# Reshaping a minibinder for a nitrogen regulatory protein

Let's begin with the surface the binder covered. On this nitrogen regulatory protein from Gammaproteobacteria, it ran along a helix bearing both leucines and charged side chains, across neighboring strand and loop residues, and onto another helix.

Target sequence: MNIADIVAPQRVRLADDVQSKKRALEQLAEILTQGTPYLTASEIFNGLISREKLGSTGIGDGVAIPHARMKGIDDCIGAFMRLPQPVNFESNDEQPVDLVFGLLVPEKSTEEHLKLLRRLAELFSENQTLSELRDAGDGEKLYKTLIARDTSEA

Starting binder, 90 residues: HSSSSSELRRLLSEKIRKLRSELERLKEEKDKLSSYFFDQIDIYLVIQAFYMVHKETEGHPEIRKELKKQADSMLDELIELARDDIRQHQ

The two are predicted to dock like this:
């Protein structure tokens, strides 16, 4: 499973007006609703915040991977956004976050989400990838950069 | 020279070993952890292991290959725990 299989261009954005972790998770939930007719933004937000309370999903270098296991979906659903200003995510390296990849996983998924989280960690550990994502001028270029880096790292 | 590479290998192997100790602790608590087991395990251990291996071994492809094997073994254990936990709660 590749990142291209779980995101679509309309779920990859340059965000506006995000000043906190809570607001970032709220906007991420609104974007993720575009991947399913069966979940509301409120349901997705509650899932994301419930997972986040167990421990930060900020992995380092300004990247977070908020995620939740959700009922009512059959496939993983991804979204990606770059924030206009970095926000505090309580990341392991204490750096604020400006790159956010949201992931919804089906309730019955066993190993698929762990392998996907592994791939996301490897992708976002490459300094060139982070630089290109931060330099993208619009949402279309942000999406194409994300997909291109995913396939070249396969 | 080689002691520098050996020292990096030793330090990173020790960090992976500490993550494995955390996994063993969680295995001992899995019956108490119930429905949150996957959420607590998945990002903390997977991302720490693979992010560290990739980030800390830049320029050291032989060490990266060796340590990725160790991290892959830990991921396989997490996958088996996740399979076992799902079967018990379905």
């Amino acid at each position: 499973m590749n990142i291209a299989d779980i995101v679509a261009p309309q779920r990859v954005r340059l965000a506006d007006d995000v000043q906190s972790k809570k607001r970032a998770l709220e906007q991420l939930a609104e974007i993720l609703t575009q991947g399913t007719p069966y979940l509301t933004a409120s349901e997705i937000f509650n899932g994301l915040i419930s997972r986040e309370k167990l421990g930060s999903t900020g992995i380092g270098d300004g990247v977070a991977i908020p995620h939740a296991r959700m009922k009512g979906i059959d496939d993983c659903i991804g979204a990606f956004m770059r924030l206009p200003q970095p926000v505090n995510f309580e990341s392991n390296d204490e750096q604020p976050v400006d790159l956010v990849f949201g992931l919804l996983v089906p309730e019955k998924s066993t190993e698929e989400h762990l392998k996907l989280l592994r791939r996301l960690a490897e992708l976002f550990s490459e300094n060139q990838t982070l630089s290109e994502l931060r330099d993208a001028g619009d949402g279309e270029k942000l999406y194409k950069t994300l997909i291109a880096r995913d396939t070249s790292e396969a | 020279h080689s002691s520098s590479s050996s020292e990096l290998r030793r330090l990173l192997s020790e960090k992976i070993r500490k993550l494995r100790s955390e996994l063993e602790r969680l295995k001992e608590e899995k019956d108490k952890l119930s429905s949150y087991f996957f959420d607590q395990i998945d990002i903390y251990l997977v991302i720490q292991a693979f992010y560290m291996v990739h980030k800390e071994t830049e320029g050291h492809p032989e060490i990266r290959k060796e340590l990725k094997k160790q991290a892959d073994s830990m991921l396989d254990e997490l996958i088996e725990l996740a399979r076992d936990d799902i079967r018990q709660h379905q």

Every structure and outcome here was computed, and nothing rests on a binding measurement. The binder's second and third helices faced the target. Each mutant was made from, and compared with, the best design so far, which I'll call the working design.

## D42→S, F50→L, L78→G

Our first mutant, D42→S with F50→L and L78→G, was less likely to bind, by the model. Binder D42 had hydrogen-bonded to target H67 and H113, and F50 had rested against target R118 and E122. Shorter side chains may have lost that reach, and glycine may have loosened helix 3, but no reliable pose emerged.

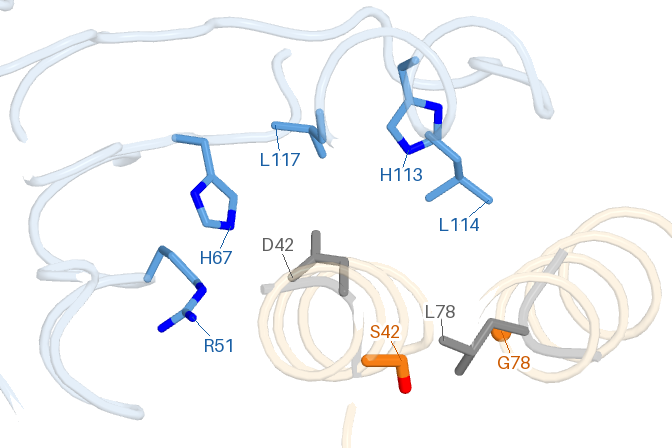
D42→S and L78→G are shown with target R51, H67, H113, L114 and L117, with old side chains gray, new ones orange and target residues blue. Only one of the repeated predictions is pictured each time, with dashes for its possible hydrogen bonds; some don't hold up in repeat predictions, and the text doesn't count them.

## Y51→F, H54→G, I86→A

Together, Y51→F, H54→G and I86→A were predicted to improve binding. Binder residue 51, in helix 2, gave up its hydrogen bond to target D61 but spread its contacts from I59 and S125 to G60, A121 and F124. That partly nonpolar patch plausibly suited a bare ring. The other substitutions shed contacts with target E122 and T110, and all three were carried forward.

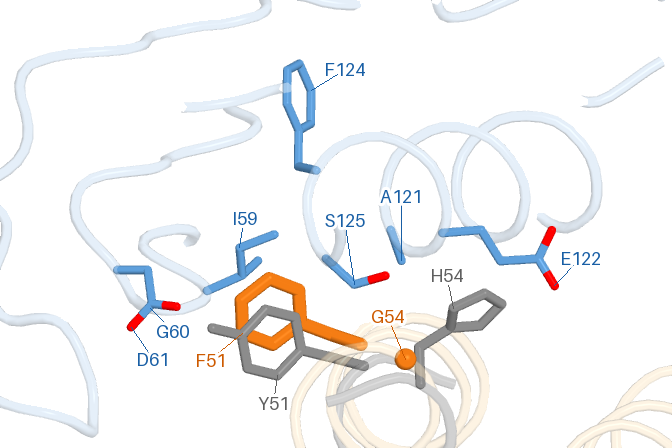
Y51→F and H54→G appear with target I59, D61, E122, F124 and S125.

## D39→F, F50→V, F51→L

Predicted affinity was far lower with D39→F, F50→V and F51→L, and the model could not place the binder confidently. D39 had only grazed the target, whereas both phenylalanines had lain against it, so losing their broad rings was the likelier cause.

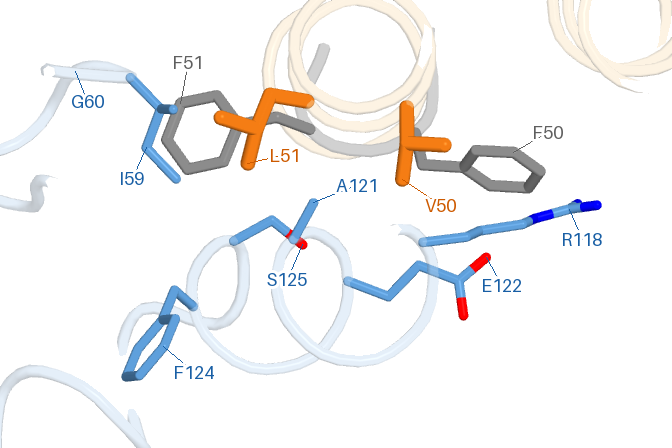
F51→L and F50→V appear with target I59, R118, E122 and F124.

## D42→N, F50→R, E58→Q

The mutant carrying D42→N, F50→R and E58→Q was expected to be a much weaker binder. No dependable pose was found. Asparagine could not keep D42's salt bridge to target R51, and arginine may have been repelled by target R118. E58, in a binder loop, had hydrogen-bonded to target N127.

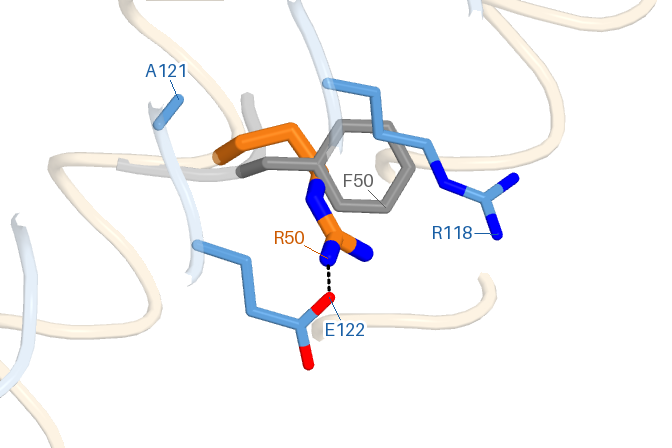
F50→R appears with target R118, A121 and E122.

## Y36→E, I43→E

With Y36→E and I43→E, the binder was more likely to bind, by the model. In helix 2, I43 had leaned on target R51; glutamate instead hydrogen-bonded to target H113 and lay along L114 and L117, while binder D42 lost its histidine hydrogen bonds. Residue 36 let go of target L54, which binder F37 and Q40 now touched. An acid plausibly suited this histidine- and arginine-rich region, and both substitutions were kept.

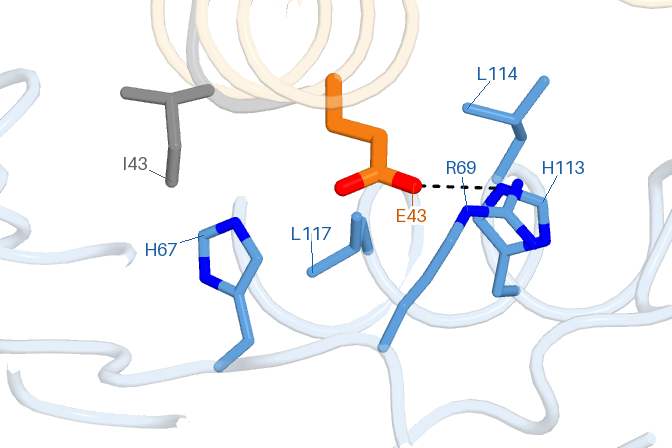
I43→E appears with target H67, H113, L114 and L117, the old binder laid onto the new pose.

## E43→V, I47→T, K68→P

Next came E43→V, I47→T and K68→P, which were predicted to impair binding severely. Valine lost the hydrogen bond to target H113 and made only glancing contacts. Threonine kept target L117 but lost I59. Proline removed a salt bridge to target E122 and, lacking a backbone amide hydrogen, may have distorted helix 3.

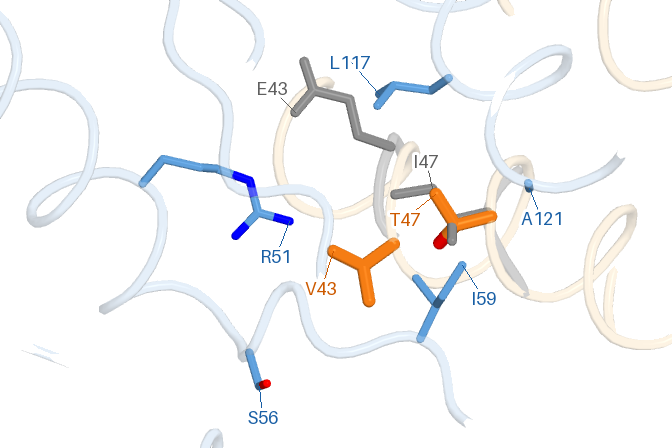
E43→V and I47→T appear with target R51, I59 and L117, the old binder laid onto the new pose.

## E43→M, F51→L, K68→I

Combining E43→M, F51→L and K68→I made predicted affinity much lower and left the pose uncertain. The mutant gave up the hydrogen-bonding acid at target H113, the ring at F124 and the lysine paired with E122. Extra nonpolar surface apparently did not compensate.

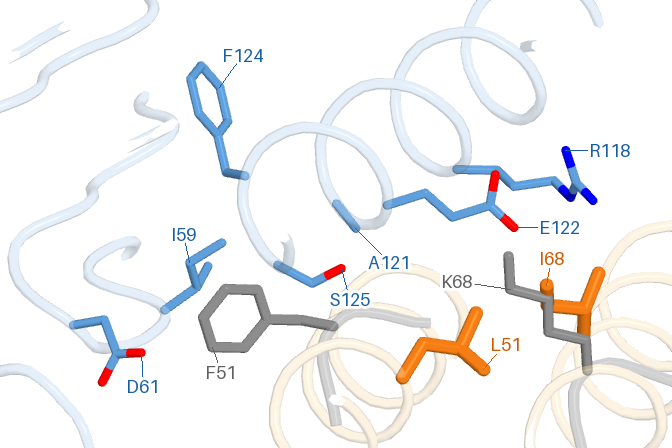
F51→L and K68→I appear with target I59, E122 and F124, the mutant laid onto the earlier design's pose.

## F37→D, I47→T, E58→N

The mutant with F37→D, I47→T and E58→N was expected to be a much stronger binder, and became the working design. Yet each site lost contact: residue 37 withdrew from target L54, 47 from I59, and 58 from N127. Meanwhile binder E43 traded its hydrogen bond to target H113 for a salt bridge to R51, and Q40 reached target G55. Better seating of helix 2 may explain the gain. Notice that I47→T had also appeared in a much weaker mutant, so its company mattered.

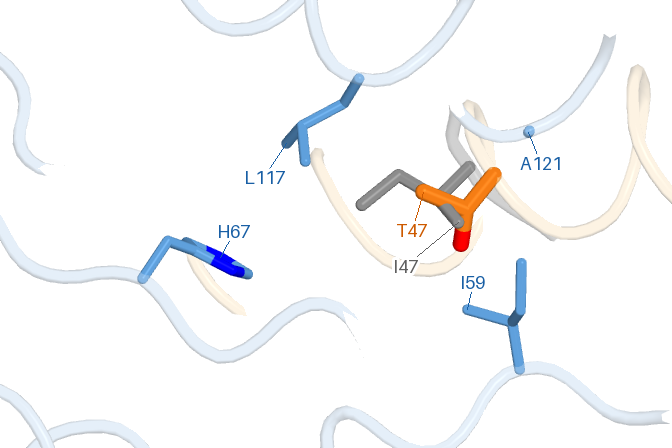
I47→T appears with target I59, H67, L117 and A121.

## F51→L, G54→Y, L75→A

By the model, F51→L, G54→Y and L75→A left the binder far less likely to bind. No convincing complex formed. Besides removing the ring at 51, the mutant shortened the helix 3 leucine that had rested on target R118, and tyrosine may have crowded target S125.

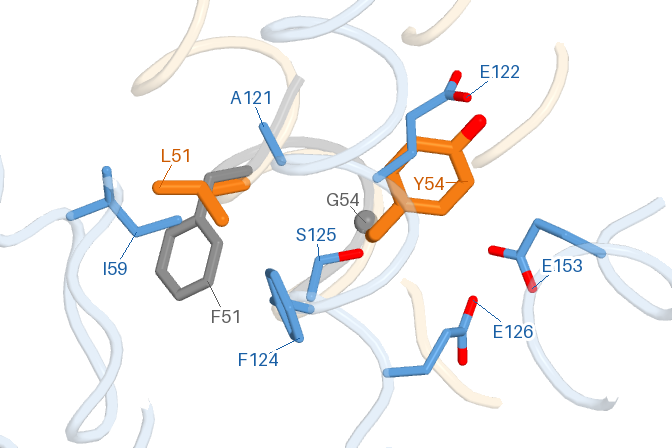
F51→L and G54→Y appear with target I59, F124 and S125, the mutant laid onto the earlier design's pose.

## E43→P, F50→M, A82→L

Predicted affinity fell sharply with E43→P, F50→M and A82→L. Proline touched target L114 but lost the salt bridge to R51 and hydrogen bond to H67, and probably strained helix 2. Methionine kept target R118 but lost E122. Leucine at 82, like alanine, merely brushed the target.

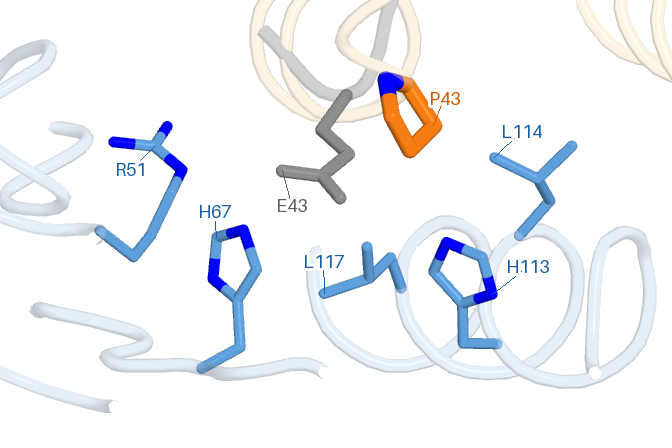
E43→P appears with target R51, H67, H113, L114 and L117.

## D39→E, F51→Y, R83→E

The substitutions D39→E, F51→Y and R83→E left predicted affinity essentially unchanged, so they were not kept. Glutamate at 39 preserved the salt bridge to target R69. Tyrosine hydrogen-bonded to target D61 but lost F124, and residue 83 went from pairing with target E111 to facing it with like charge. Gains and losses may have canceled.

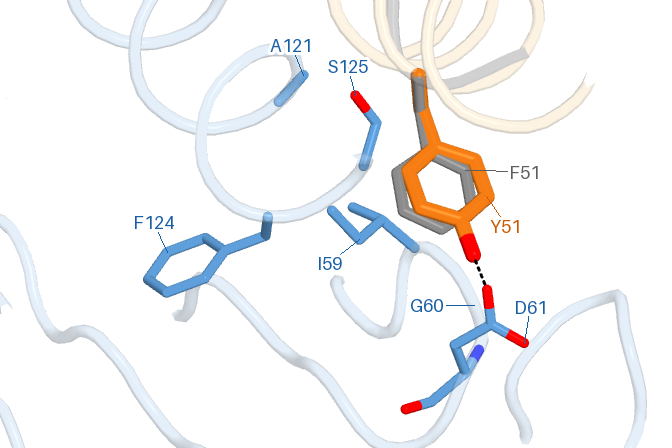
F51→Y appears with target I59, G60, D61, F124 and S125.

## Y44→S, R64→L, D72→E

A mutant bearing Y44→S, R64→L and D72→E was expected to be a far weaker binder, with no trustworthy pose. Leucine could not replace R64's salt bridge from helix 3 to target E126. Y44 and D72 had only skimmed target N92 and R118, respectively, so the contacts said little about their part.

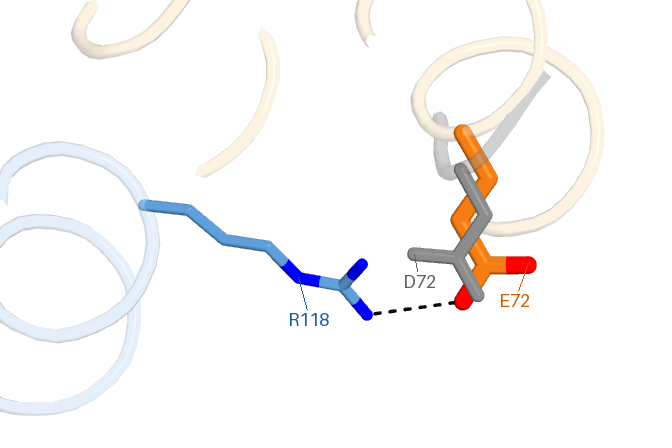
D72→E appears with target R118.

## I41→L, Q48→M, F50→A

I41→L, Q48→M and F50→A were predicted to impair binding greatly. The binder adopted a different pose, with residue 50 leaving target R118 and E122 for I59 and N92. Methionine lost Q48's hydrogen bond to the backbone of target I59, while residue 41 stayed off the interface. The ring and the amide may both have held helix 2 in register.

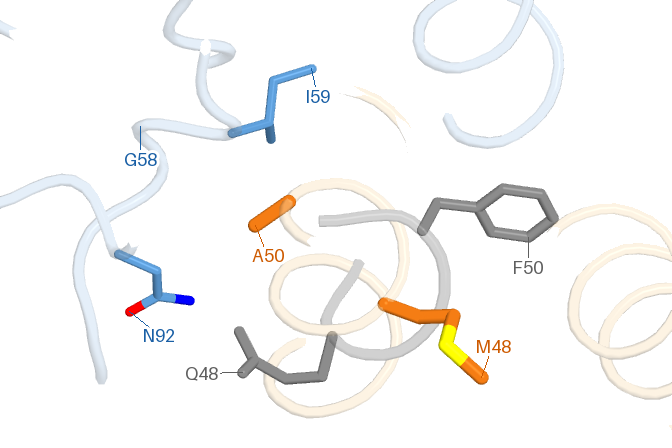
F50→A and Q48→M appear with target G58, I59 and N92, the old binder laid onto the new pose.

## F51→I, I79→R, A86→T

With F51→I, I79→R and A86→T, predicted affinity was again far lower, and the binder's placement was unresolved. Isoleucine probably could not span target I59 to F124 as the ring had. Arginine brought positive charge to a helix 3 site that had touched target K115 as well as E111. A86 had scarcely reached the target.

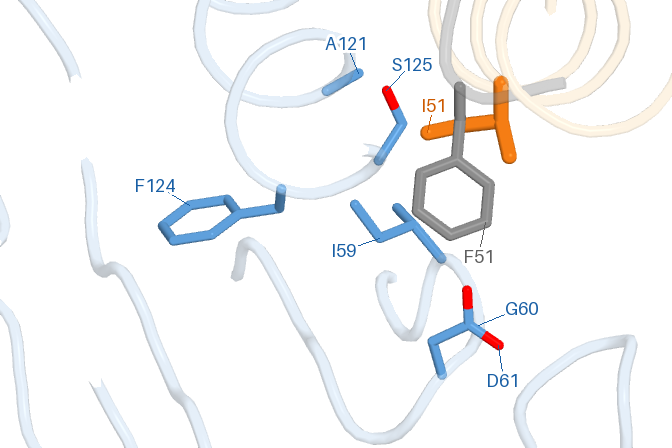
F51→I appears with target I59, D61, F124 and S125.

## V46→I, F51→Y, L75→K

The model rated V46→I, F51→Y and L75→K together as much less likely to bind. Residues 46 and 75 both lost target R118, touching L114 instead, and binder E43 lost its hydrogen bond to H67. Tyrosine kept most of the ring's contacts and had been tolerated earlier, so suspicion fell on the other two, particularly a lysine near the target's arginine.

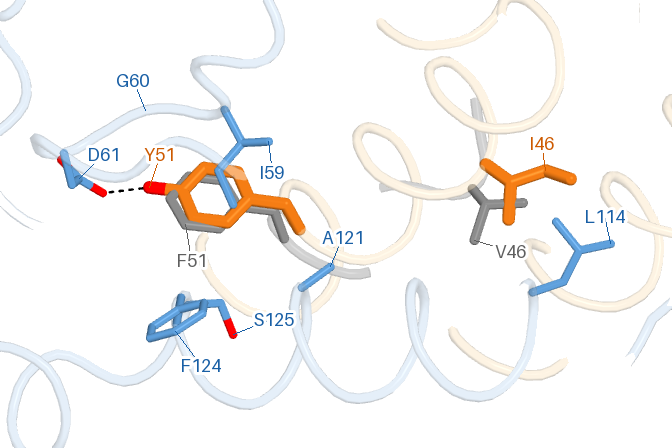
F51→Y and V46→I appear with target I59, D61, L114 and F124.

## S5→E, E14→A, L75→I

S5→E, E14→A and L75→I gave what was expected to be a much weaker binder. The first two lay in helix 1, clear of the target, and isoleucine still touched target R118. Elsewhere, binder Q40, Q48 and R83 lost their contacts with target G55, I59 and T110, respectively. A subtle shift of the helices was possible, but the contacts did not really explain so large a drop.

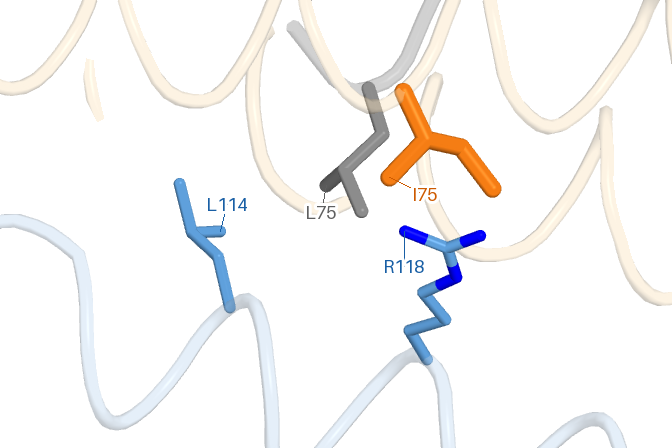
L75→I appears with target L114 and R118.

## D37→R, K55→H

Predicted affinity stayed about level with D37→R and K55→H, and neither was kept. Arginine added a hydrogen bond to the backbone of target L54. Histidine replaced the salt bridge to target D61 with a hydrogen bond and touched S125. Both sites appeared to tolerate other polar side chains.

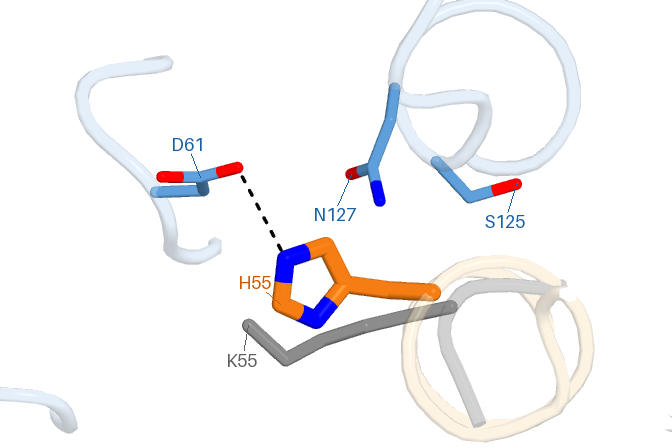
K55→H appears with target D61, S125 and N127.

## The resulting design and the target's preferences

The best design overall arose from the F37→D, I47→T and E58→N mutant, which also carried Y36→E, I43→E, Y51→F, H54→G and I86→A. It was expected to be a far stronger binder than the start, with a confidently modeled interface.

Final sequence: HSSSSSELRRLLSEKIRKLRSELERLKEEKDKLSSEDFDQIDEYLVTQAFFMVGKETNGHPEIRKELKKQADSMLDELIELARDDARQHQ

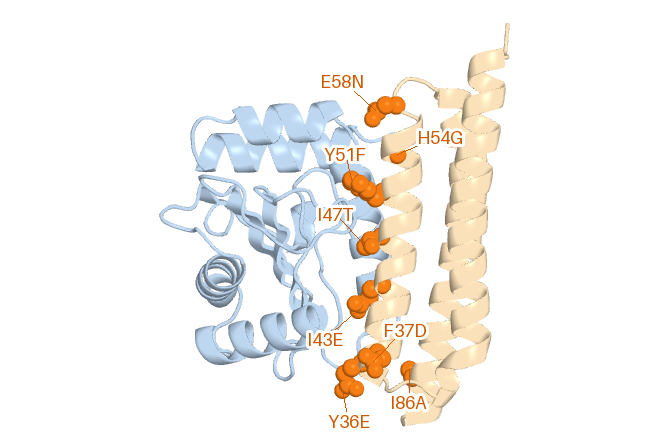
The whole final complex shows the target in pale blue, the binder in pale orange and side chains that differ from the start as orange spheres.

So what did this target want? Substitutions always came in groups, so these lessons are inferences. The predictions favored two aromatic rings on binder helix 2: F50 against target R118 and E122, and F51, with tyrosine sometimes tolerated, across target I59 to D61, F124 and S125.

They also favored acids at binder 39 and 43, facing target R69, R51 and H67. Binder Q40 covered target R51, L54 and G55, Q48 hydrogen-bonded to the backbone of I59, and small residues at 46 and 47 met L114 and L117. Binder 55 suited a hydrogen-bond donor for target D61. On helix 3, the favored arrangement set L75 against target R118 and I79 against E111 and K115, with R64 and K68 pairing with target E126 and E122.

The predictions argued against nonaromatic residues at binder 50 or 51, prolines within the contacting helices, and new positive charges beside target K115 or R118. Every mutant that replaced L75 also had much lower predicted affinity, even with a substitute as similar as isoleucine.